The surface covered by this nanobody was a largely nonpolar stretch of helix, bordered by loops and a few charged side chains, on a putative anti-sigma-B factor antagonist from Legionella (the sequence may represent one domain of the protein).

Target sequence: MANFKPDNQITFATAETCRRRLVDFIKTNHEPEVVVDLSEVNHCDSAGLALLIEAQRLCRQLHKRCQIINIPPLVHALAEFCGLEKIVVS

Starting nanobody: QVQLVESGGGLVQAGGSLRLSCAASGFTSPILVMHWYRQAPGKEREWVAAILSRSGRTHYADSVKGRFTISRDNAKNTVYLQMNSLKPEDTAVYYCNVNVVRPGLSHIDYWGQGTQVTVSA

Predicted starting complex, target first:
Amino acid sequence: MANFKPDNQITFATAETCRRRLVDFIKTNHEPEVVVDLSEVNHCDSAGLALLIEAQRLCRQLHKRCQIINIPPLVHALAEFCGLEKIVVS
Amino acid sequence: QVQLVESGGGLVQAGGSLRLSCAASGFTSPILVMHWYRQAPGKEREWVAAILSRSGRTHYADSVKGRFTISRDNAKNTVYLQMNSLKPEDTAVYYCNVNVVRPGLSHIDYWGQGTQVTVSA
């Protein structure tokens, strides 16, 4: 099972490149489930959270499940801070 | 002025216990998460445990699960690390680290100066 694995930052500075890779991964992946693995992420901001929301939205459009795994405590805390806890429920 | 002050380190025999404290003061922006890290001589700093400020949810490195407990006193802005069943491989300088929210939901880190824990065989 192939996972999409962002680099160490999902931030405004990296979001466009990461978004393109993510969209391509989702559209070319033949599996009914897309897994986003955050194990290498150590920097995140509002652009990073928006990227995770977009992944979930695109997967719904394509009738796929989206699972986000290995969520760092920092990303979990940011999601909780802004009321986006659903991002961190797998 | 932002300060993180660790205390509670010391020398203890294997199988013993220590309780570390980290008092946080001077923060004007919300703390997102509080962590403990450790660094043994000649090794890279490794993450040990975290507690989320809002929910109180805790996370642990596999090497310490079941032996260490992170907790927080919200009234004092202090985080604790209760370390039980200590082993010589737990010997390290233990650091408090906090992530504080910044505009745009970015974050910055603050580090304490560390407290030495030494576990003798």

Residues are numbered sequentially along each chain, without an antibody numbering scheme. The nanobody's CDR1 and CDR2 loops lay along the helix running from target P73 to C82, while CDR3 reached from that helix across to target H43 through S46. All structures and binding outcomes here were computed, and none was measured. Each trial made substitutions in the parent sequence, meaning the best nanobody so far, and was compared with it.

Trial 1 changed L to F at position 52, G to I at 104, L to F at 105 and S to N at 106, and predicted binding was much weaker. In the parent, L52 rested on target P73, H76 and A77, while L105 nestled among target D45, S46, F81 and C82. Larger rings may have crowded these sites, but the variant could not be placed reliably, so no single substitution can be blamed.

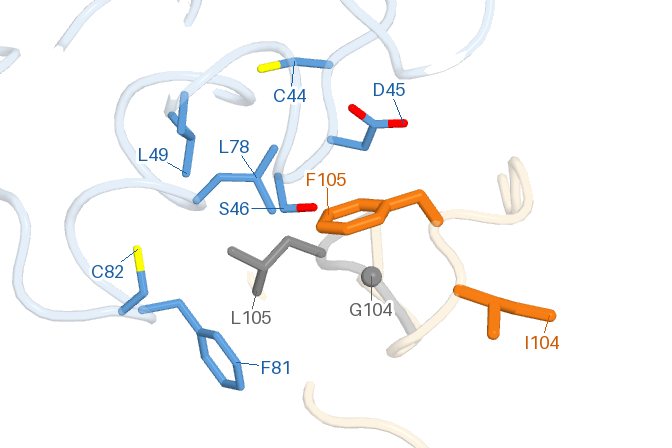
L to F at 105 and G to I at 104, laid onto the parent's pose near target S46, F81 and C82, with old side chains gray, new ones orange and target residues blue. These views use one predicted model apiece and draw its polar contacts as dashes; the discussion ignores those that don't recur across predictions.

Trial 2 combined L to P at position 32, L to I at 52, S to K at 55 and N to R at 99. The predicted effect was strongly negative. L32 had covered target A77, L78 and F81, S55 had hydrogen-bonded to target E80, and N99 had touched target L74. The new pose was uncertain, but proline restricts a loop's backbone, and arginine would be an awkward neighbor for a nonpolar leucine.

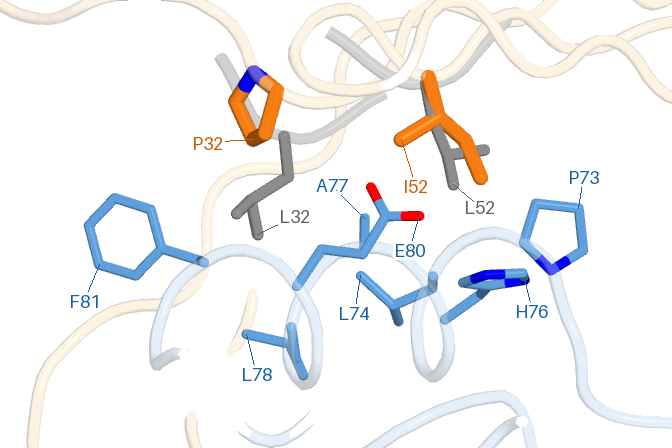
L to I at 52 and L to P at 32, laid onto the parent's pose beside target P73, A77 and F81.

Trial 3 changed only V to I at position 33, and predicted binding weakened. V33, in CDR1, had sat against target P73. Isoleucine adds just one carbon, and with no dependable model of the complex, the contacts did not explain the loss.

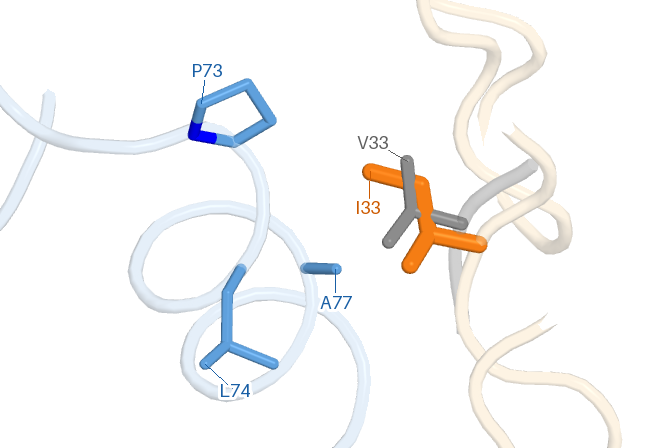
V to I at 33, with target P73, L74 and A77.

In trial 4, H to Q at position 107 had a negative predicted effect. The CDR3 histidine had lain against target H43 and L74. Glutamine trades a flat ring for a flexible amide, but where it settled in this variant was unclear.

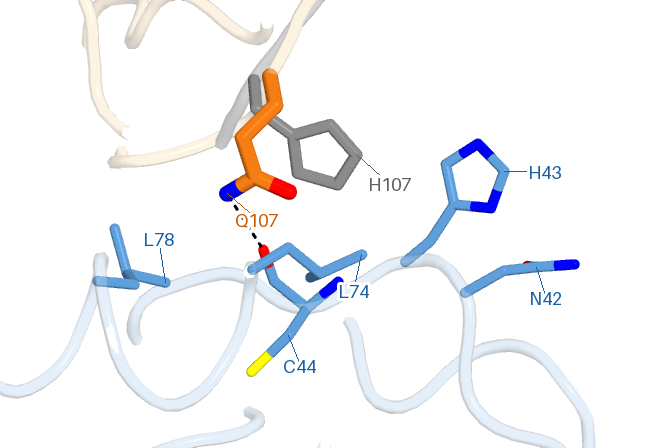
H to Q at 107, with target H43, C44 and L74.

Trial 5 brought together P to A at position 30, H to Y at 35, R to Y at 57 and V to A at 101, and predicted binding was weaker. P30 and V101 had both touched target F81, R57 had leaned on target H76, and H35 had only grazed target P73. The two alanines may have left F81 less covered, though there was no trustworthy pose to confirm it.

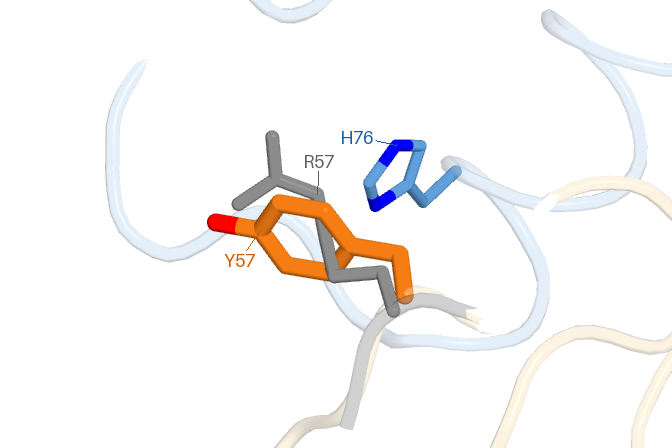
R to Y at 57, beside target H76.

Trial 6 changed P to Y at position 30, H to W at 59, G to Y at 104 and H to Q at 107, and predicted binding was stronger. Y30 kept the contact with target F81, and W59 spread from target P73 onto H76. Y104 retained glycine's backbone hydrogen bonds to target S46 while its ring reached target F12. Q107 left target H43, stayed against L74 and hydrogen-bonded to the backbone of target C44. Elsewhere, L105 gained target L78 and N99 lost target L74.

Broader aromatic coverage plausibly helped, although the credit belongs to the group. Q107 had been unfavorable alone, so it was either helped by its companions or outweighed by them. This variant became the parent sequence.

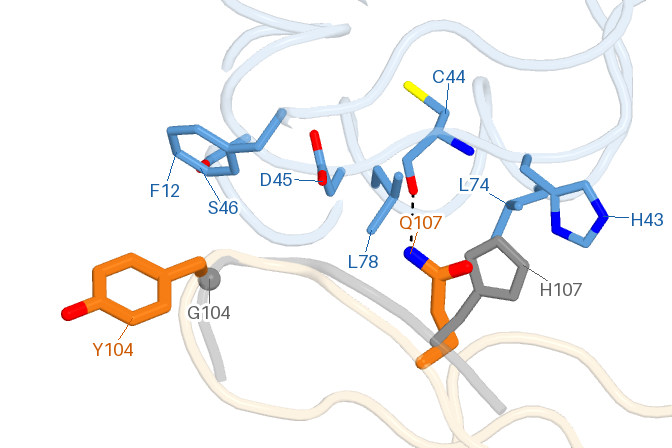
H to Q at 107 and G to Y at 104, with target F12, C44, S46 and L74.

In trial 7, Y to E at position 104 weakened predicted binding. Glutamate lost the contact with target F12 and the backbone hydrogen bonds, merely brushing target S46, and neighboring L105 came away from target D45. A negative charge probably suited neither the nonpolar F12 nor the nearby acidic D45.

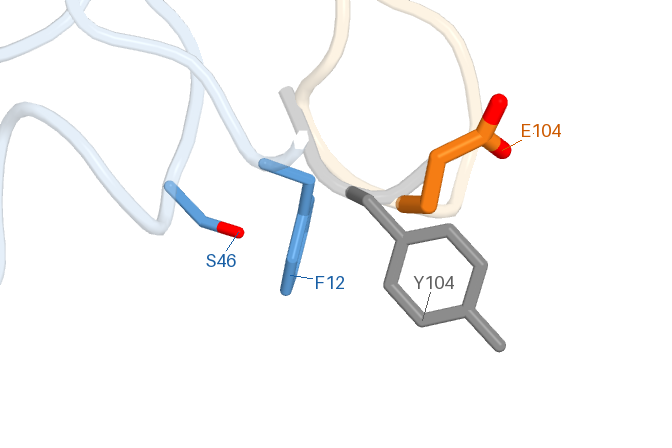
Y to E at 104, with target F12 and S46.

Trial 8 changed Y to P at position 30, W to H at 59, V to P at 101 and Q to H at 107, with a large negative predicted effect. Three of these restored starting residues, removing the side chains that had met target F81, H76 and C44. The proline at 101 may also have bent CDR3 unfavorably, but the pose was too uncertain to tell.

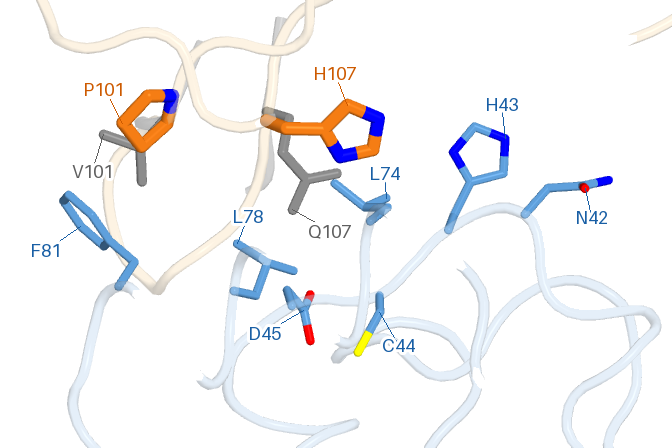
Q to H at 107 and V to P at 101, with target C44, L74 and F81.

Trial 9 made four substitutions: V to W at position 33, Y to L at 104, L to N at 105 and Q to F at 107. Predicted binding fell sharply, and no reliable arrangement emerged. Asparagine put a polar group where L105 had met target L78, F81 and C82, and phenylalanine could not supply Q107's side-chain hydrogen bond. Tryptophan may also have been too bulky beside target P73.

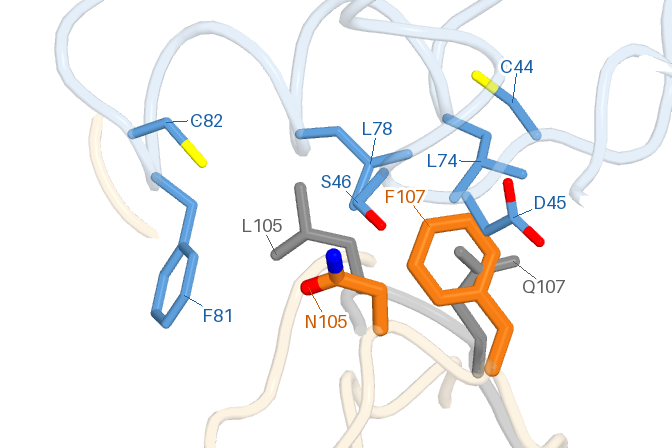
L to N at 105 and Q to F at 107, laid onto the parent's pose near target C44, L74, L78 and F81.

Trial 10 changed Y to H at position 30, L to F at 52, R to I at 57 and S to I at 106, and predicted binding was far weaker. R57 and S106 had only skimmed target H76 and D45, respectively, whereas Y30 and L52 sat firmly on the helix. That made the latter pair the likelier suspects, although the variant's position remained unresolved.

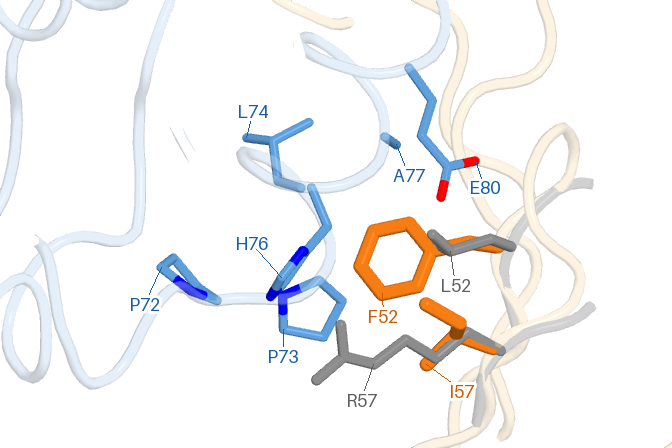
L to F at 52 and R to I at 57, laid onto the parent's pose near target P73, H76 and A77.

Trial 11 paired Y to F at position 30 with L to Y at 52, and the predicted effect was heavily negative. The first substitution removed only a hydroxyl from the ring against target F81. The second put a large ring where leucine had fitted against target P73, H76 and A77. It seems the more disruptive change, though no dependable pose supported that inference.

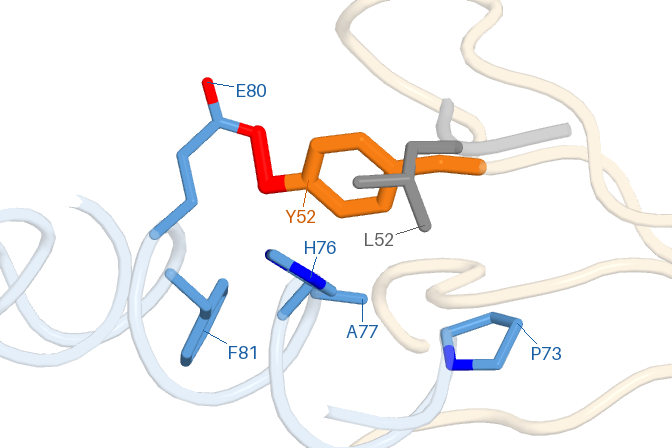
L to Y at 52, with target P73, H76, A77 and E80.

In trial 12, S to N at position 55 and Y to R at 104 left predicted binding much weaker. The new contacts could not be established. Asparagine's longer reach may have spoiled the hydrogen bond from S55 to target E80, while arginine replaced the ring beside target F12 with a flexible, charged chain.

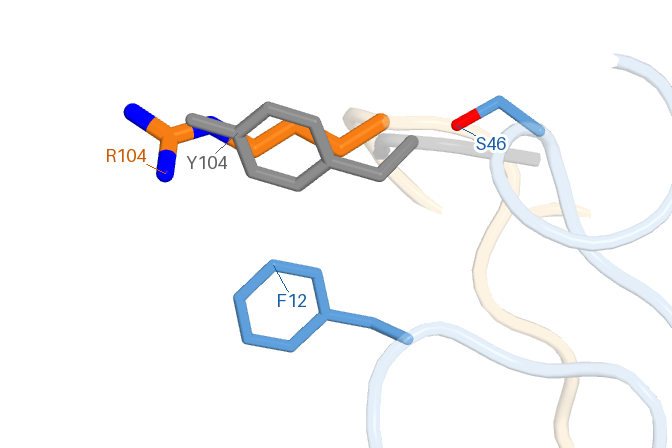
Y to R at 104, with target F12 and S46.

Trial 13 combined L to N at position 52 with Y to S at 104, for a steep drop in predicted binding. Both substitutions put smaller polar groups where the parent had met nonpolar surface, at target P73 and A77 and at target F12. Lost hydrophobic contact is a reasonable guess, since the variant found no convincing placement.

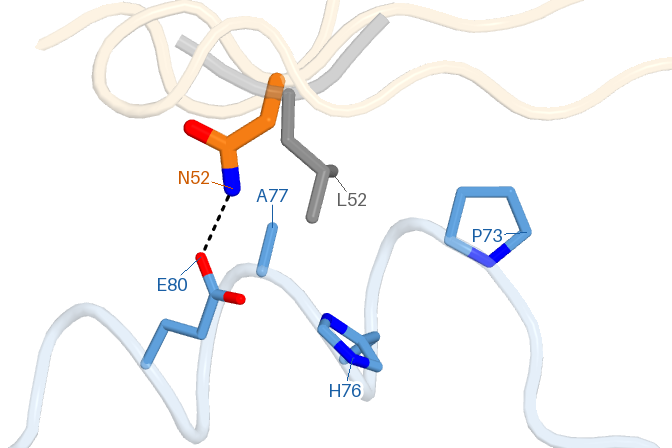
L to N at 52, with target P73, H76 and A77.

Trial 14 changed L to K at position 52 and S to I at 55, and the predicted effect was strongly negative. Lysine brought charge to a largely nonpolar contact, and isoleucine had no hydroxyl to offer target E80. The pose was again uncertain, so either or both could have been responsible.

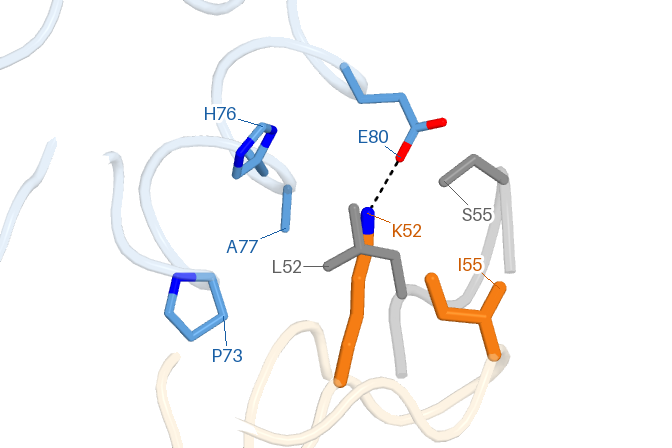
L to K at 52 and S to I at 55, with target P73, A77 and E80.

Trial 15 changed only S to K at position 106, and predicted binding was much weaker. Serine and lysine both made only glancing contact with target D45, and no salt bridge appeared despite the opposite charges. The contacts did not account for so large a loss.

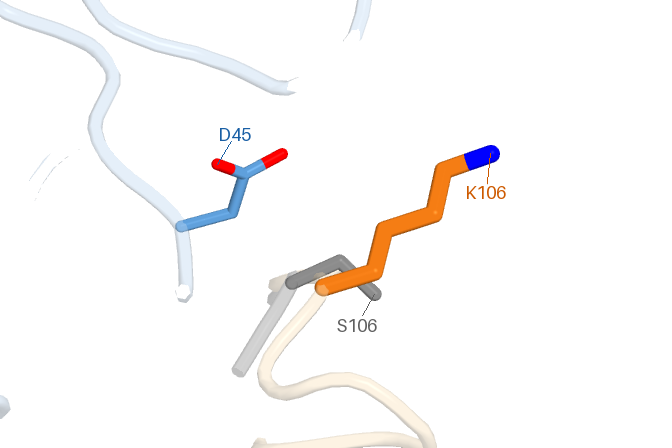
S to K at 106, beside target D45.

Trial 16 revisited V to I at position 33, and predicted binding strengthened. Where valine had touched target P73 alone, isoleucine also reached L74 and A77. R57 settled onto target H76, while L52 let go of P73. The extra carbon apparently filled space along the helix. Since the same substitution had been unfavorable in trial 3, its value seems to have depended on the changes from trial 6. I33 joined the parent sequence.

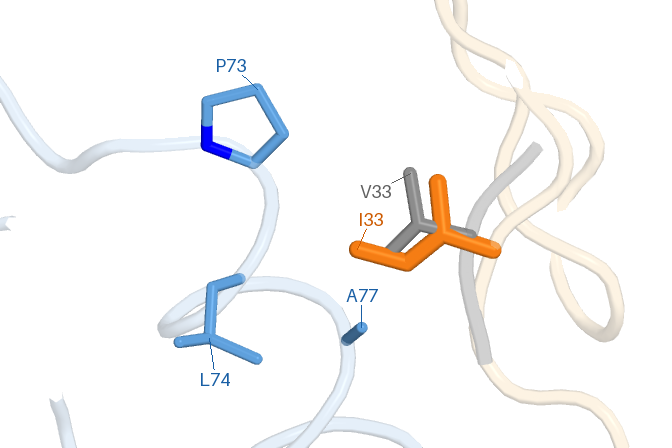
V to I at 33, with target P73, L74 and A77.

Trial 17 paired V to L at position 101 with S to R at 106, and the predicted effect was positive. L101 stayed against target F81, while R106, like serine, only brushed target D45. R57 gained a hydrogen bond to target H76, and L32 lost contact with F81. Leucine may have fitted the ring better, but the two substitutions were not separated, and the lysine result argues against a simple benefit from charge at 106. Both were carried forward.

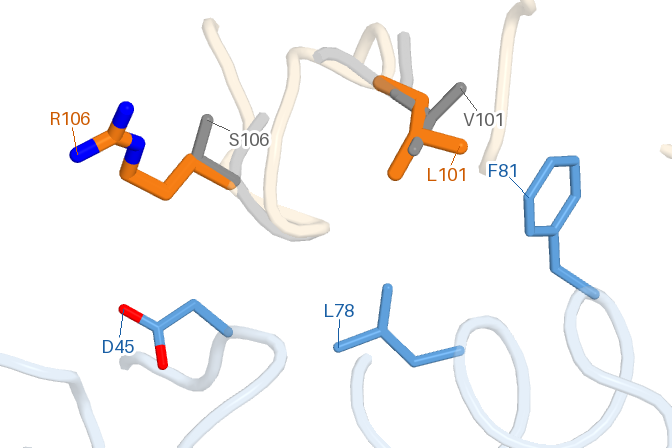
V to L at 101 and S to R at 106, with target D45, L78 and F81.

Trial 18 changed L to I at position 32, I to A at 33, Y to G at 104 and Q to H at 107, and predicted binding was far weaker. I32 kept target A77 and L78, but A33 lost L74 and scarcely reached A77. G104 held the backbone bonds to target S46 but gave up F12, and H107 exchanged the bond to target C44 for contact with H43. N99 regained target L74, yet Y30 lost target F81, R57 lost its bond to H76, and L105 lost L78. Together, the substitutions appear to have loosened the whole interface.

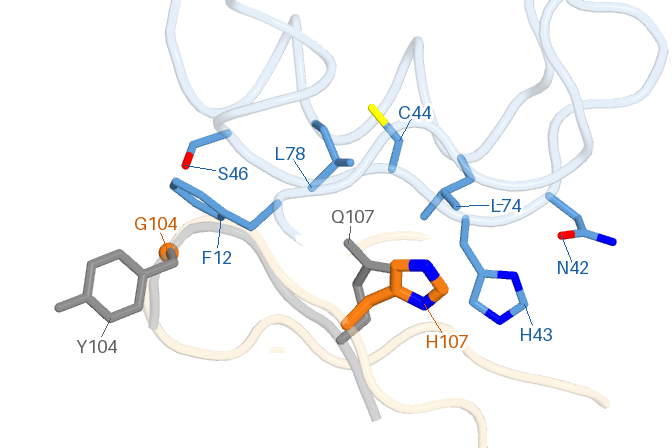
Q to H at 107 and Y to G at 104, with target F12, H43, C44 and S46.

The best design overall came from trial 17 and carried Y30, I33, W59, L101, Y104, R106 and Q107. Its predicted binding was far stronger than the starting nanobody's, with moderate confidence in the modelled interface.

Final nanobody: QVQLVESGGGLVQAGGSLRLSCAASGFTSYILIMHWYRQAPGKEREWVAAILSRSGRTWYADSVKGRFTISRDNAKNTVYLQMNSLKPEDTAVYYCNVNVLRPYLRQIDYWGQGTQVTVSA

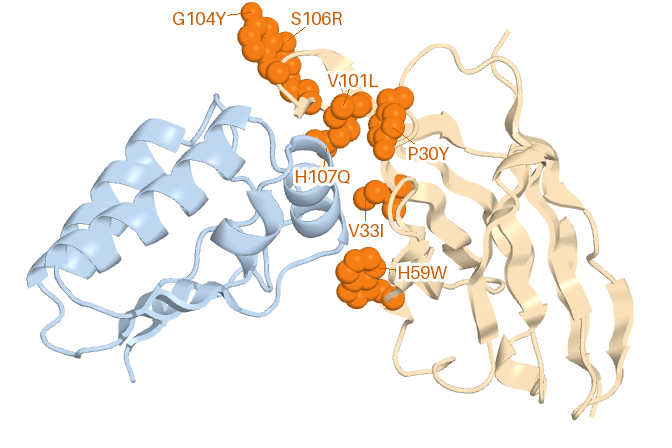
The whole final complex, with the target pale blue, the nanobody pale orange and side chains that differ from the start as orange spheres.

The predictions favor a binder that covers this target's helix with closely fitted nonpolar side chains: L32, I33 and L52 around target A77, A50 and W59 at target P73, and Y30, L101 and L105 around target F81. They also favor an aromatic residue at 104 that reaches target F12 while its backbone pairs with S46. At the edges, the preferred design used hydrogen bonds from binder S55, R57 and Q107 to target E80, H76 and the C44 backbone, respectively.

The predictions argue against glutamate at 104 and lysine at 106. Every variant that replaced L52, S55 or L105 also fared much worse, though always alongside other substitutions. Even the favored residues are best kept as a set, because I33 and Q107 each weakened predicted binding when placed alone in the starting nanobody.